Antibody Fv design against a RelE/ParE family toxin

The target, a type II toxin-antitoxin system RelE/ParE family toxin from Sphingomonadaceae (possibly one domain of it): MKLEFAAEAEADLEAIAAFIARDSLQQALRFIAELREACESLTTFPRRFPVAHQDKRGEVRKALYGNYLIFFKIEEETIYVIHILHGATDYEVRFPAP

The starting Fv: VH: EVQLQESGPSLVKPSQTLSLTCSVTGDSVTFGVWSWIRKFPGNKLEYMGYIDFSGSRVYHPSLKSRISITRDTSKNQYYLQLNSVTTEDTATYYCARGLLEYWGQGTSVTVSS VL: DIVLTQSPATLSVTPGDSVSLSCRASQSIESYLHWYQQKSHESPRLLIKYASTLESGIPSRFSGSGSGTDFTLSINSVETEDFGMYFCQQNYYESATFGGGTKLEIK

Modelled complex:
């Protein structure tokens, strides 16, 4: 199964890295590598993760890693990561209405 | 090169707990999906369950009351516990990773009085 | 609980023959069906993932097809190293199950 990141998810990763890098560049790079590894782990049983939101293109599922939520879709043989947001974020306002 | 190696007892008495260890090199057990599978006499495979990167555990329905899969990321190991074993739990036990592209060599376990 | 039924249970062939092994699911699993080979005294080896995708390092004489409930593993021109057990496995929902296996043996 393939793993792909939406432009929004790549931007989320950059924002997370920039936030952590204020205190430590080394910690920022390590945590981003961990987030990418967590995303790679989605490909085995992706349907085990709960549906967080339904948009016009289908179900958006969420997986937890640390204090972050990984939002993704399953389309054919591809996992599309669409957002990676801190768990305290009001993520419902980030997704379009169904 | 990811490598997995099972270890534990080869003989367990009925009603006892079977405890197995999977030692992993070449990858971190923090990430991915880490599975236990067993092969019965007669060449039948059973997928017992897994632990994943989020700490979620999923088990075969027939085993839910007696199975536990855990990990220790500091030792890069994950574990199987199977409680209240019977002779029907006699099998070769495998640890495996992901879509089962990496398997251990397997360890033979006999449940006998 | 998704049941995978493999047939035939045993298939006896001569090297050079082409064969097909069947796996049928009790409900649709889309293409979430994988094929494994296990030779005596070895661990299982992944051959085909997602019904039709050949795993890296597997000879091209192996191929997979099907979707939904009916799946086939094909071996074009069986070689002596191909004899052994073949299992299908599904991972559609939150857990996995294996088929009962097909033994490929020399005639």

The site ran along a helical stretch of the target from Glu34 to Arg48, with Thr44, Phe45 and Phe49 in loops and Met1, Leu64, Tyr65, Ile74 and Glu77 nearby. Binder residues are marked VH or VL and numbered sequentially along each chain; unmarked residues are the target's. All structures and shifts in binding described here were computed, not measured. Each trial was built on and compared with the best design so far, the reference, and its changes were dropped unless stated otherwise.

Trial 1, VL p.Tyr32Trp, left predicted binding about the same. This CDR-L1 tyrosine rested against Met1. The larger indole also reached Pro46 and Arg47, without evident benefit.

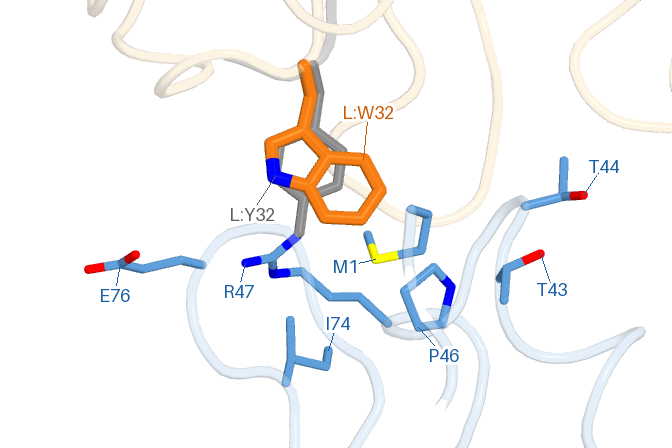
VL p.Tyr32Trp near Met1, Pro46 and Arg47, with the old side chain gray, the new one orange and target residues blue. Dashes in these pictures mark polar contacts in a single prediction; some don't hold up in repeat predictions, and the text doesn't count them.

Trial 2, VH p.Phe31Lys, was expected to reduce affinity. The CDR-H1 ring had covered Glu34, Glu37, Ala38 and Tyr65, whereas lysine reached only Glu37. Its salt bridge there apparently could not replace the broad aromatic packing.

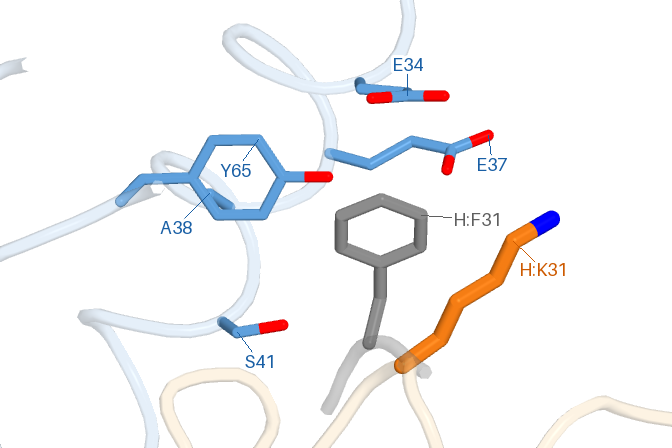
VH p.Phe31Lys with Glu34, Glu37, Ala38 and Tyr65.

Trial 3 combined VH p.Phe31Leu, VH p.Val33Arg and VL p.Glu94Pro, and predicted binding was far weaker. No reliable complex was modelled. The original residues had met the helix, the Thr44 and Phe45 loop, and Arg48, respectively. Arginine may have been too bulky for the valine's place, but the changes could not be separated.

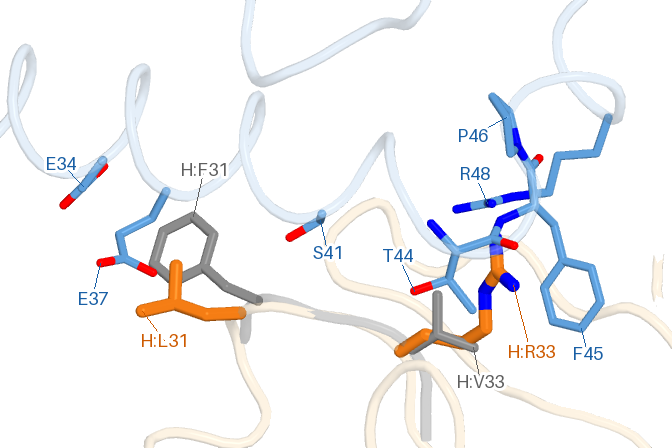
VH p.Phe31Leu and VH p.Val33Arg overlaid on the reference pose, with Glu37, Thr44 and Phe45.

In trial 4, VH p.Phe53Met, VL p.Glu30Asn and VL p.Tyr93Gly weakened predicted binding. VH Phe53, in CDR-H2, had lain against Ala38, Ser41, Leu42 and Phe49; methionine lost hydrophobic Leu42 and Phe49. VL Asn30 gave up a salt bridge to Arg47, while VL Tyr93 had been peripheral.

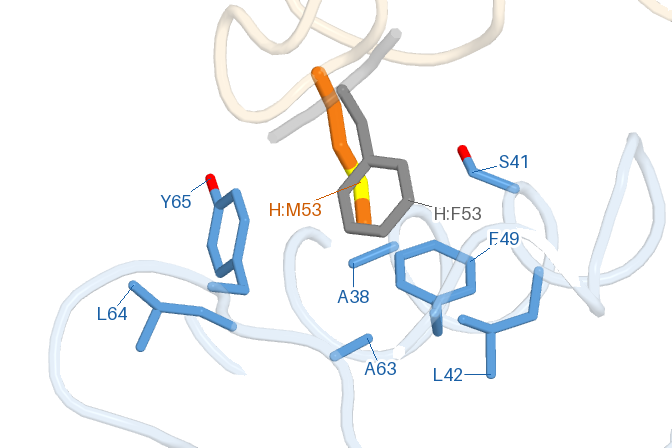
VH p.Phe53Met with Ala38, Ser41, Leu42 and Phe49.

Trial 5 made VH p.Phe31Tyr, VH p.Phe53Ile and VL p.Thr53Lys, which were expected to reduce affinity. VH Tyr31 lost Ala38 and Tyr65. VH Ile53 shifted toward Glu37 and Tyr65, leaving Ser41, Leu42 and Phe49, and the VH Gly32 backbone hydrogen bond to Ser41 disappeared. These losses probably outweighed the new salt bridge from VL Lys53 to Glu77.

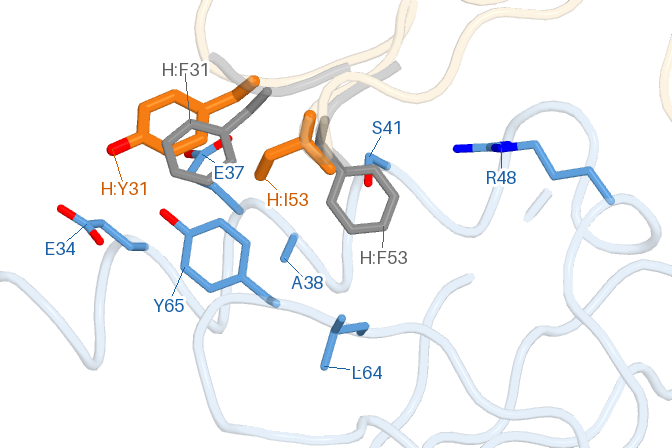
VH p.Phe53Ile and VH p.Phe31Tyr with Glu34, Glu37, Ala38 and Tyr65.

With VH p.Tyr50Thr, VL p.Tyr32Ser and VL p.Tyr93Thr in trial 6, predicted binding was weaker. VH Tyr50 had leaned on Phe45 and Arg48, and VL Tyr32 on Met1. Neither replacement held a lasting contact, presumably being too short. VL Thr93 only grazed Phe45.

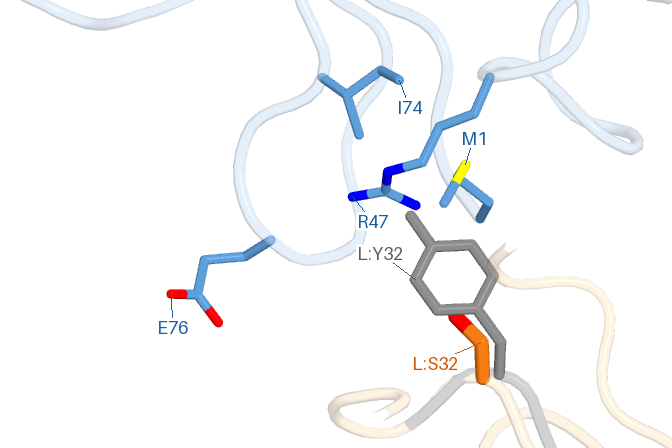
VL p.Tyr32Ser with Met1, Arg47, Ile74 and Glu76.

Trial 7, VH p.Val33Ile, VH p.Asp52Tyr and VL p.Tyr92Trp, was expected to reduce affinity sharply. The Fv could not be placed with confidence. VH Tyr52 removed the charge that had paired with Arg48, and the other changes added bulk where the old residues met Phe45 and Arg47. Any might have contributed.

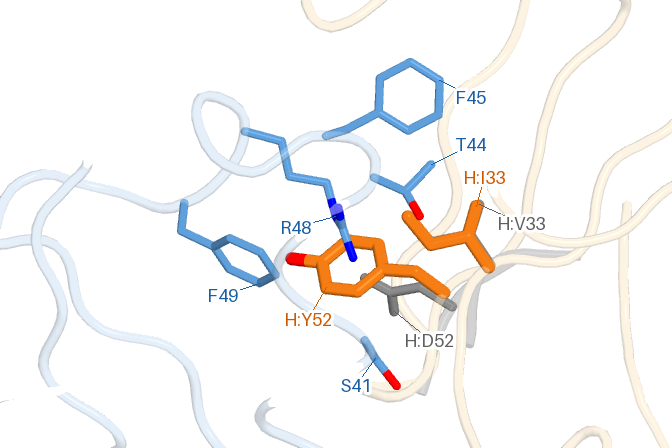
VH p.Asp52Tyr and VH p.Val33Ile overlaid on the reference pose, with Thr44, Phe45 and Arg48.

Trial 8 combined VH p.Ser54Arg, VL p.Glu94Ser and VL p.Ser95Thr, and predicted binding was stronger. VH Ser54 had only brushed Leu64; arginine lay against Phe49, although near the like charge of Arg48. VL Ser94 still met Arg48, and VL Thr95 remained marginal. Elsewhere, VL Tyr32 gained Arg47 and a hydrogen bond to the Glu76 backbone, and VL Tyr50 reached Glu77. This design became the reference.

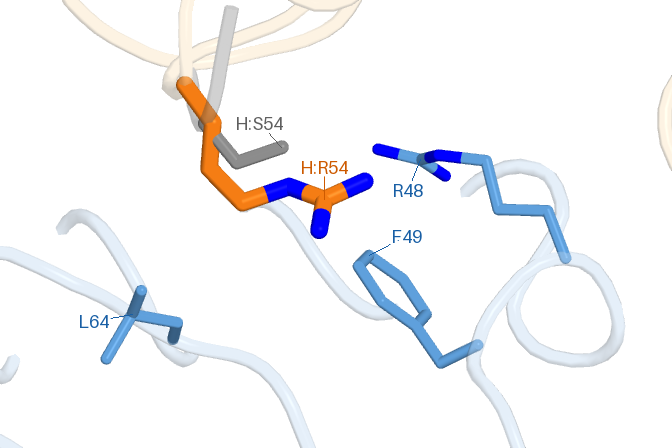
VH p.Ser54Arg with Arg48, Phe49 and Leu64.

In trial 9, VH p.Val33Phe, VL p.Tyr50Val and VL p.Tyr92Gln made predicted binding far weaker. No dependable pose emerged. The changes put a ring in the valine's place beside Phe45 and removed the rings that had met Met1, Glu77 and Arg47, so both crowding and lost packing were plausible.

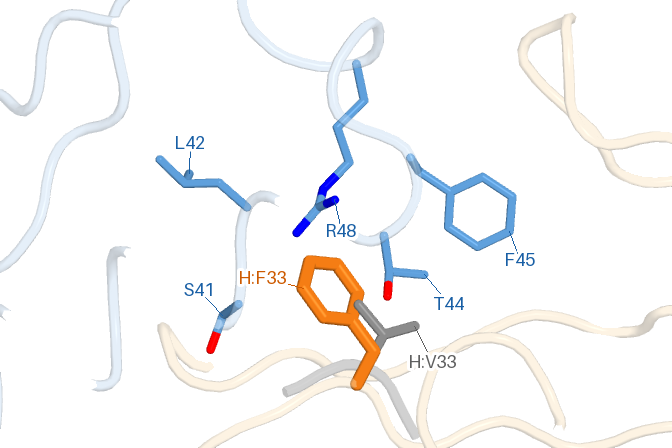
VH p.Val33Phe overlaid on the reference pose, with Thr44 and Phe45.

Trial 10, VH p.Phe53Gln, was expected to reduce affinity greatly. Glutamine hydrogen-bonded to Ser41 and Arg48 but abandoned the ring's packing on Ala38, Ser41, Leu42, Phe49 and Tyr65. The VH Gly32 bond to Ser41 also went. This single change suggested that the patch needed hydrophobic cover more than polar partners.

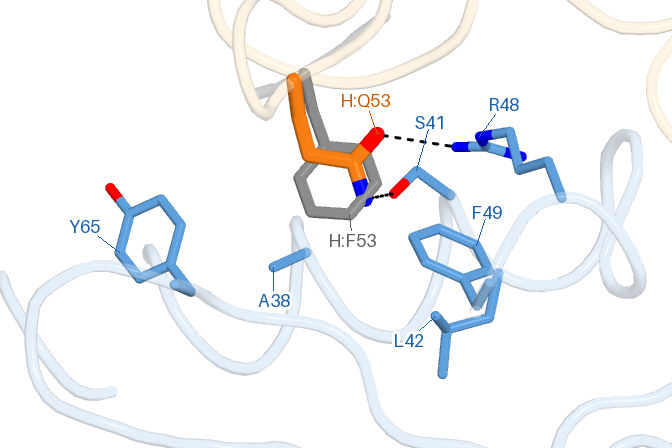
VH p.Phe53Gln with Ala38, Ser41, Leu42, Arg48 and Phe49.

For trial 11, VH p.Val33Ile, VH p.Tyr50Asn and VL p.Tyr92Arg, predicted binding was far weaker. The binding mode was unresolved. Both VH changes altered residues around Phe45, and VL Arg92 put a positive charge where tyrosine had met Arg47. Every enlargement of VH Val33 had coincided with an uncertain pose, suggesting limited room, although none was tested alone.

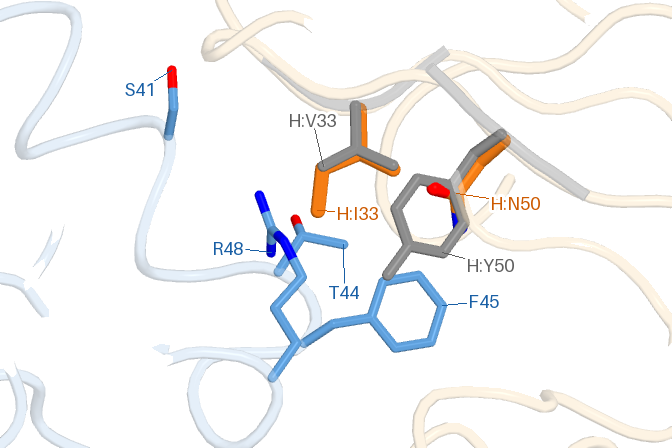
VH p.Val33Ile and VH p.Tyr50Asn overlaid on the reference pose, with Thr44, Phe45 and Arg48.

Trial 12, VH p.Phe53Glu, greatly weakened predicted binding. Glutamate formed a salt bridge with Arg48 but lost all the ring's packing, and VH Tyr47, a framework residue, left Phe45. Charge pairing seemed no better a substitute than hydrogen bonding.

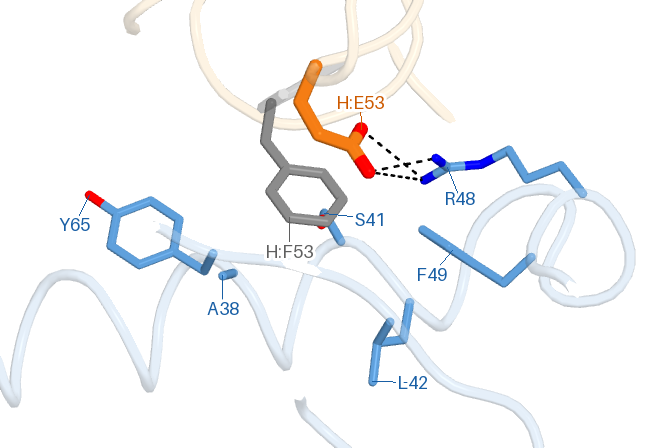
VH p.Phe53Glu with Leu42, Arg48, Phe49 and Tyr65.

Trial 13, VL p.Ser94Glu, made little difference to predicted binding. Serine had sat against Arg48, while the restored glutamate only skimmed it and Phe45. VL Tyr32 lost its contacts with Arg47 and Glu76 at no clear cost. The gain in trial 8 therefore probably came from the other changes, most plausibly VH Arg54.

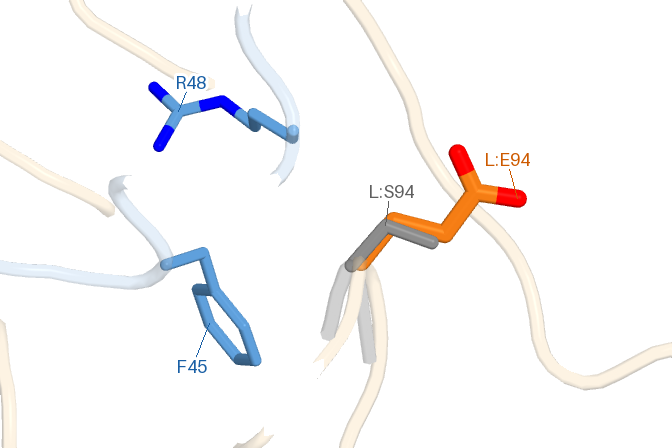
VL p.Ser94Glu with Phe45 and Arg48.

Trial 14, VL p.Ala96Thr, was expected to reduce affinity. Both side chains at this CDR-L3 position touched Phe45, but with threonine VH Tyr47 lost Phe45 and VH Asp52 no longer packed against Arg48. The branched residue may have crowded Phe45 and disturbed its neighbors, despite new hydrogen bonds elsewhere.

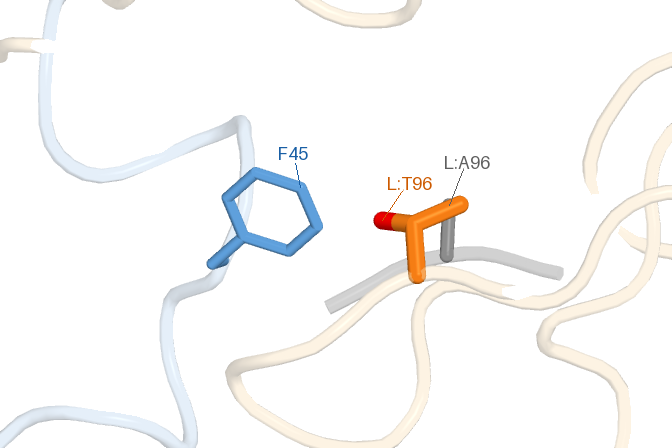
VL p.Ala96Thr with Phe45.

Trial 15, VL p.Tyr32Trp on the current reference, was expected to enhance affinity. Tryptophan traded the tyrosine's hydrogen bonds to Arg47 and Glu76 for packing across Met1, Pro46 and Arg47, and VL Asn91 regained a hydrogen bond to the Thr44 backbone. The indole met the same residues as in trial 1, so its own contacts did not explain the different outcome. The change was kept.

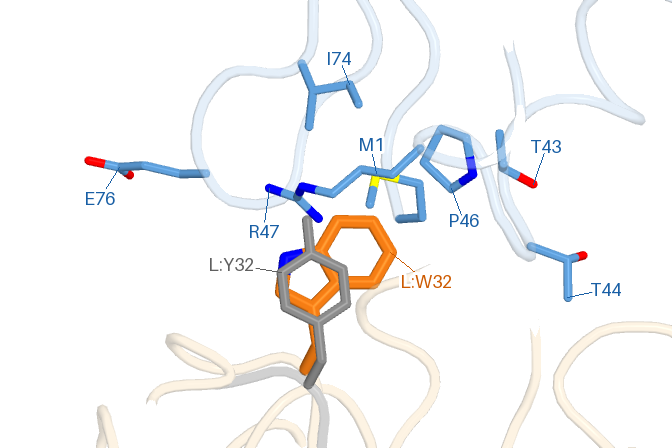
VL p.Tyr32Trp with Met1, Pro46, Arg47 and Glu76.

With VH p.Leu99Asn, VL p.Asn91Asp and VL p.Tyr93Glu in trial 16, predicted binding was stronger. The CDR-H3 leucine had scarcely reached Thr44; asparagine packed against it and hydrogen-bonded to it and to the Thr43 backbone, a plausible match for this polar spot. VL Asp91 kept Phe45 but lost the Thr44 bond, and VL Glu93 sat loosely near Arg47. That arginine gained a hydrogen bond from VL Tyr92 and lost its salt bridge with VL Glu30. No change was isolated, and all three entered the reference.

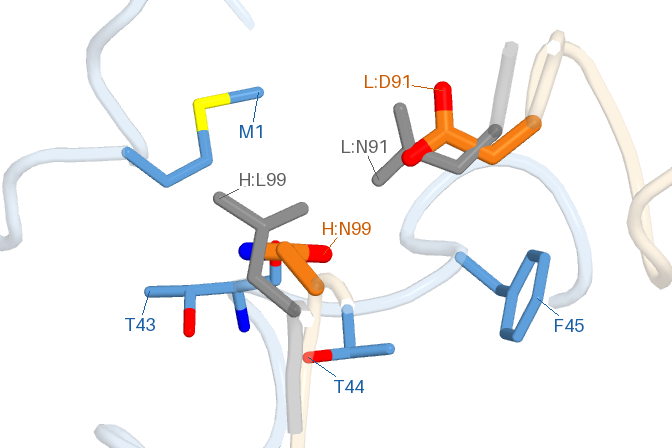
VH p.Leu99Asn and VL p.Asn91Asp with Thr43, Thr44 and Phe45.

Trial 17 made VH p.Gly32Ser, VH p.Phe53Trp and VH p.Asn99Arg, and predicted binding was far weaker. VH Ser32 preserved the backbone bond to Ser41. VH Trp53 lost Ala38 and Tyr65, perhaps fitting poorly despite being aromatic. VH Arg99 still reached Thr43 but no longer hydrogen-bonded to Thr44. The cost could not be assigned to one change.

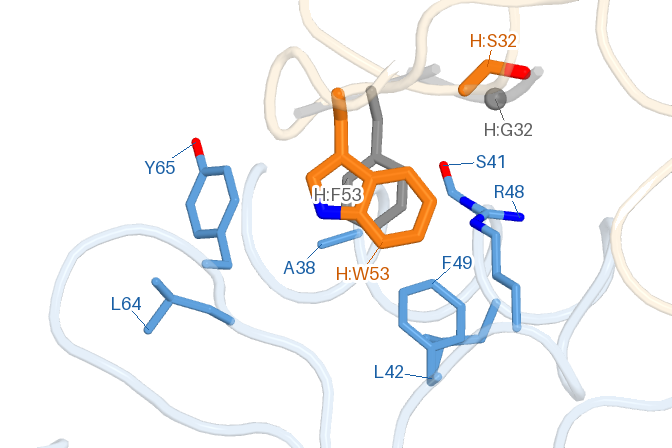
VH p.Phe53Trp and VH p.Gly32Ser with Ala38, Ser41, Phe49 and Tyr65.

Trial 18, VL p.Tyr92Trp, left predicted binding essentially unchanged. Tryptophan kept the packing on Arg47 without the tyrosine's hydrogen bonds, suggesting that an aromatic face mattered more than those bonds.

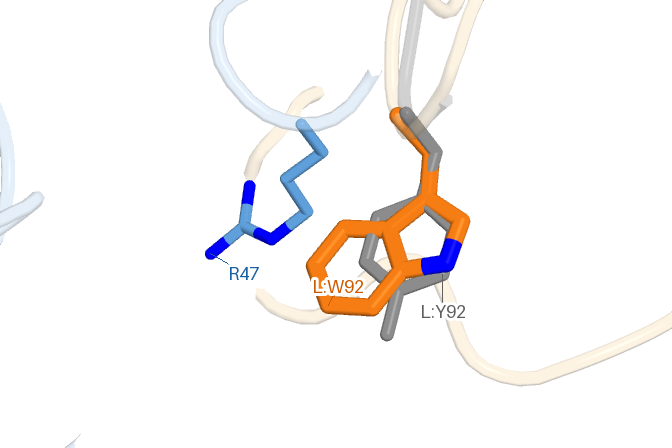
VL p.Tyr92Trp with Arg47.

The best design was that of trial 16, with far stronger predicted binding than the start. It carried VH p.Ser54Arg and p.Leu99Asn, and VL p.Tyr32Trp, p.Asn91Asp, p.Tyr93Glu, p.Glu94Ser and p.Ser95Thr.

Its sequence: VH: EVQLQESGPSLVKPSQTLSLTCSVTGDSVTFGVWSWIRKFPGNKLEYMGYIDFRGSRVYHPSLKSRISITRDTSKNQYYLQLNSVTTEDTATYYCARGNLEYWGQGTSVTVSS VL: DIVLTQSPATLSVTPGDSVSLSCRASQSIESWLHWYQQKSHESPRLLIKYASTLESGIPSRFSGSGSGTDFTLSINSVETEDFGMYFCQQDYESTATFGGGTKLEIK

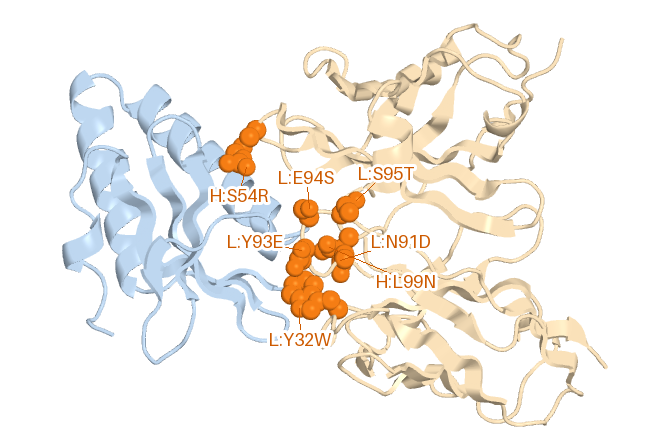
The final complex, with the target pale blue, the binder pale orange and side chains differing from the start as orange spheres.

Overall, the predictions favored aromatic cover of the target's helix: VH Phe53 over Ala38, Leu42, Phe49 and Tyr65, VH Phe31 beside it, and the VH Gly32 backbone bonded to Ser41. Phe45 appeared best enclosed by small VH Val33 and VL Ala96 together with VH Tyr47 and VH Tyr50. The region of Met1, Pro46 and Arg47 suited large rings, VL Trp32 and either tyrosine or tryptophan at VL 92. Less certainly, the predictions favored VH Asp52 opposite Arg48, VH Arg54 against Phe49, and a compact amide, VH Asn99, at Thr43 and Thr44. VL 94 accepted serine or glutamate. They argued against adding bulk around Phe45, shortening the contacting tyrosines, and above all trading the VH phenylalanines for polar or charged residues, even when a new hydrogen bond or salt bridge resulted.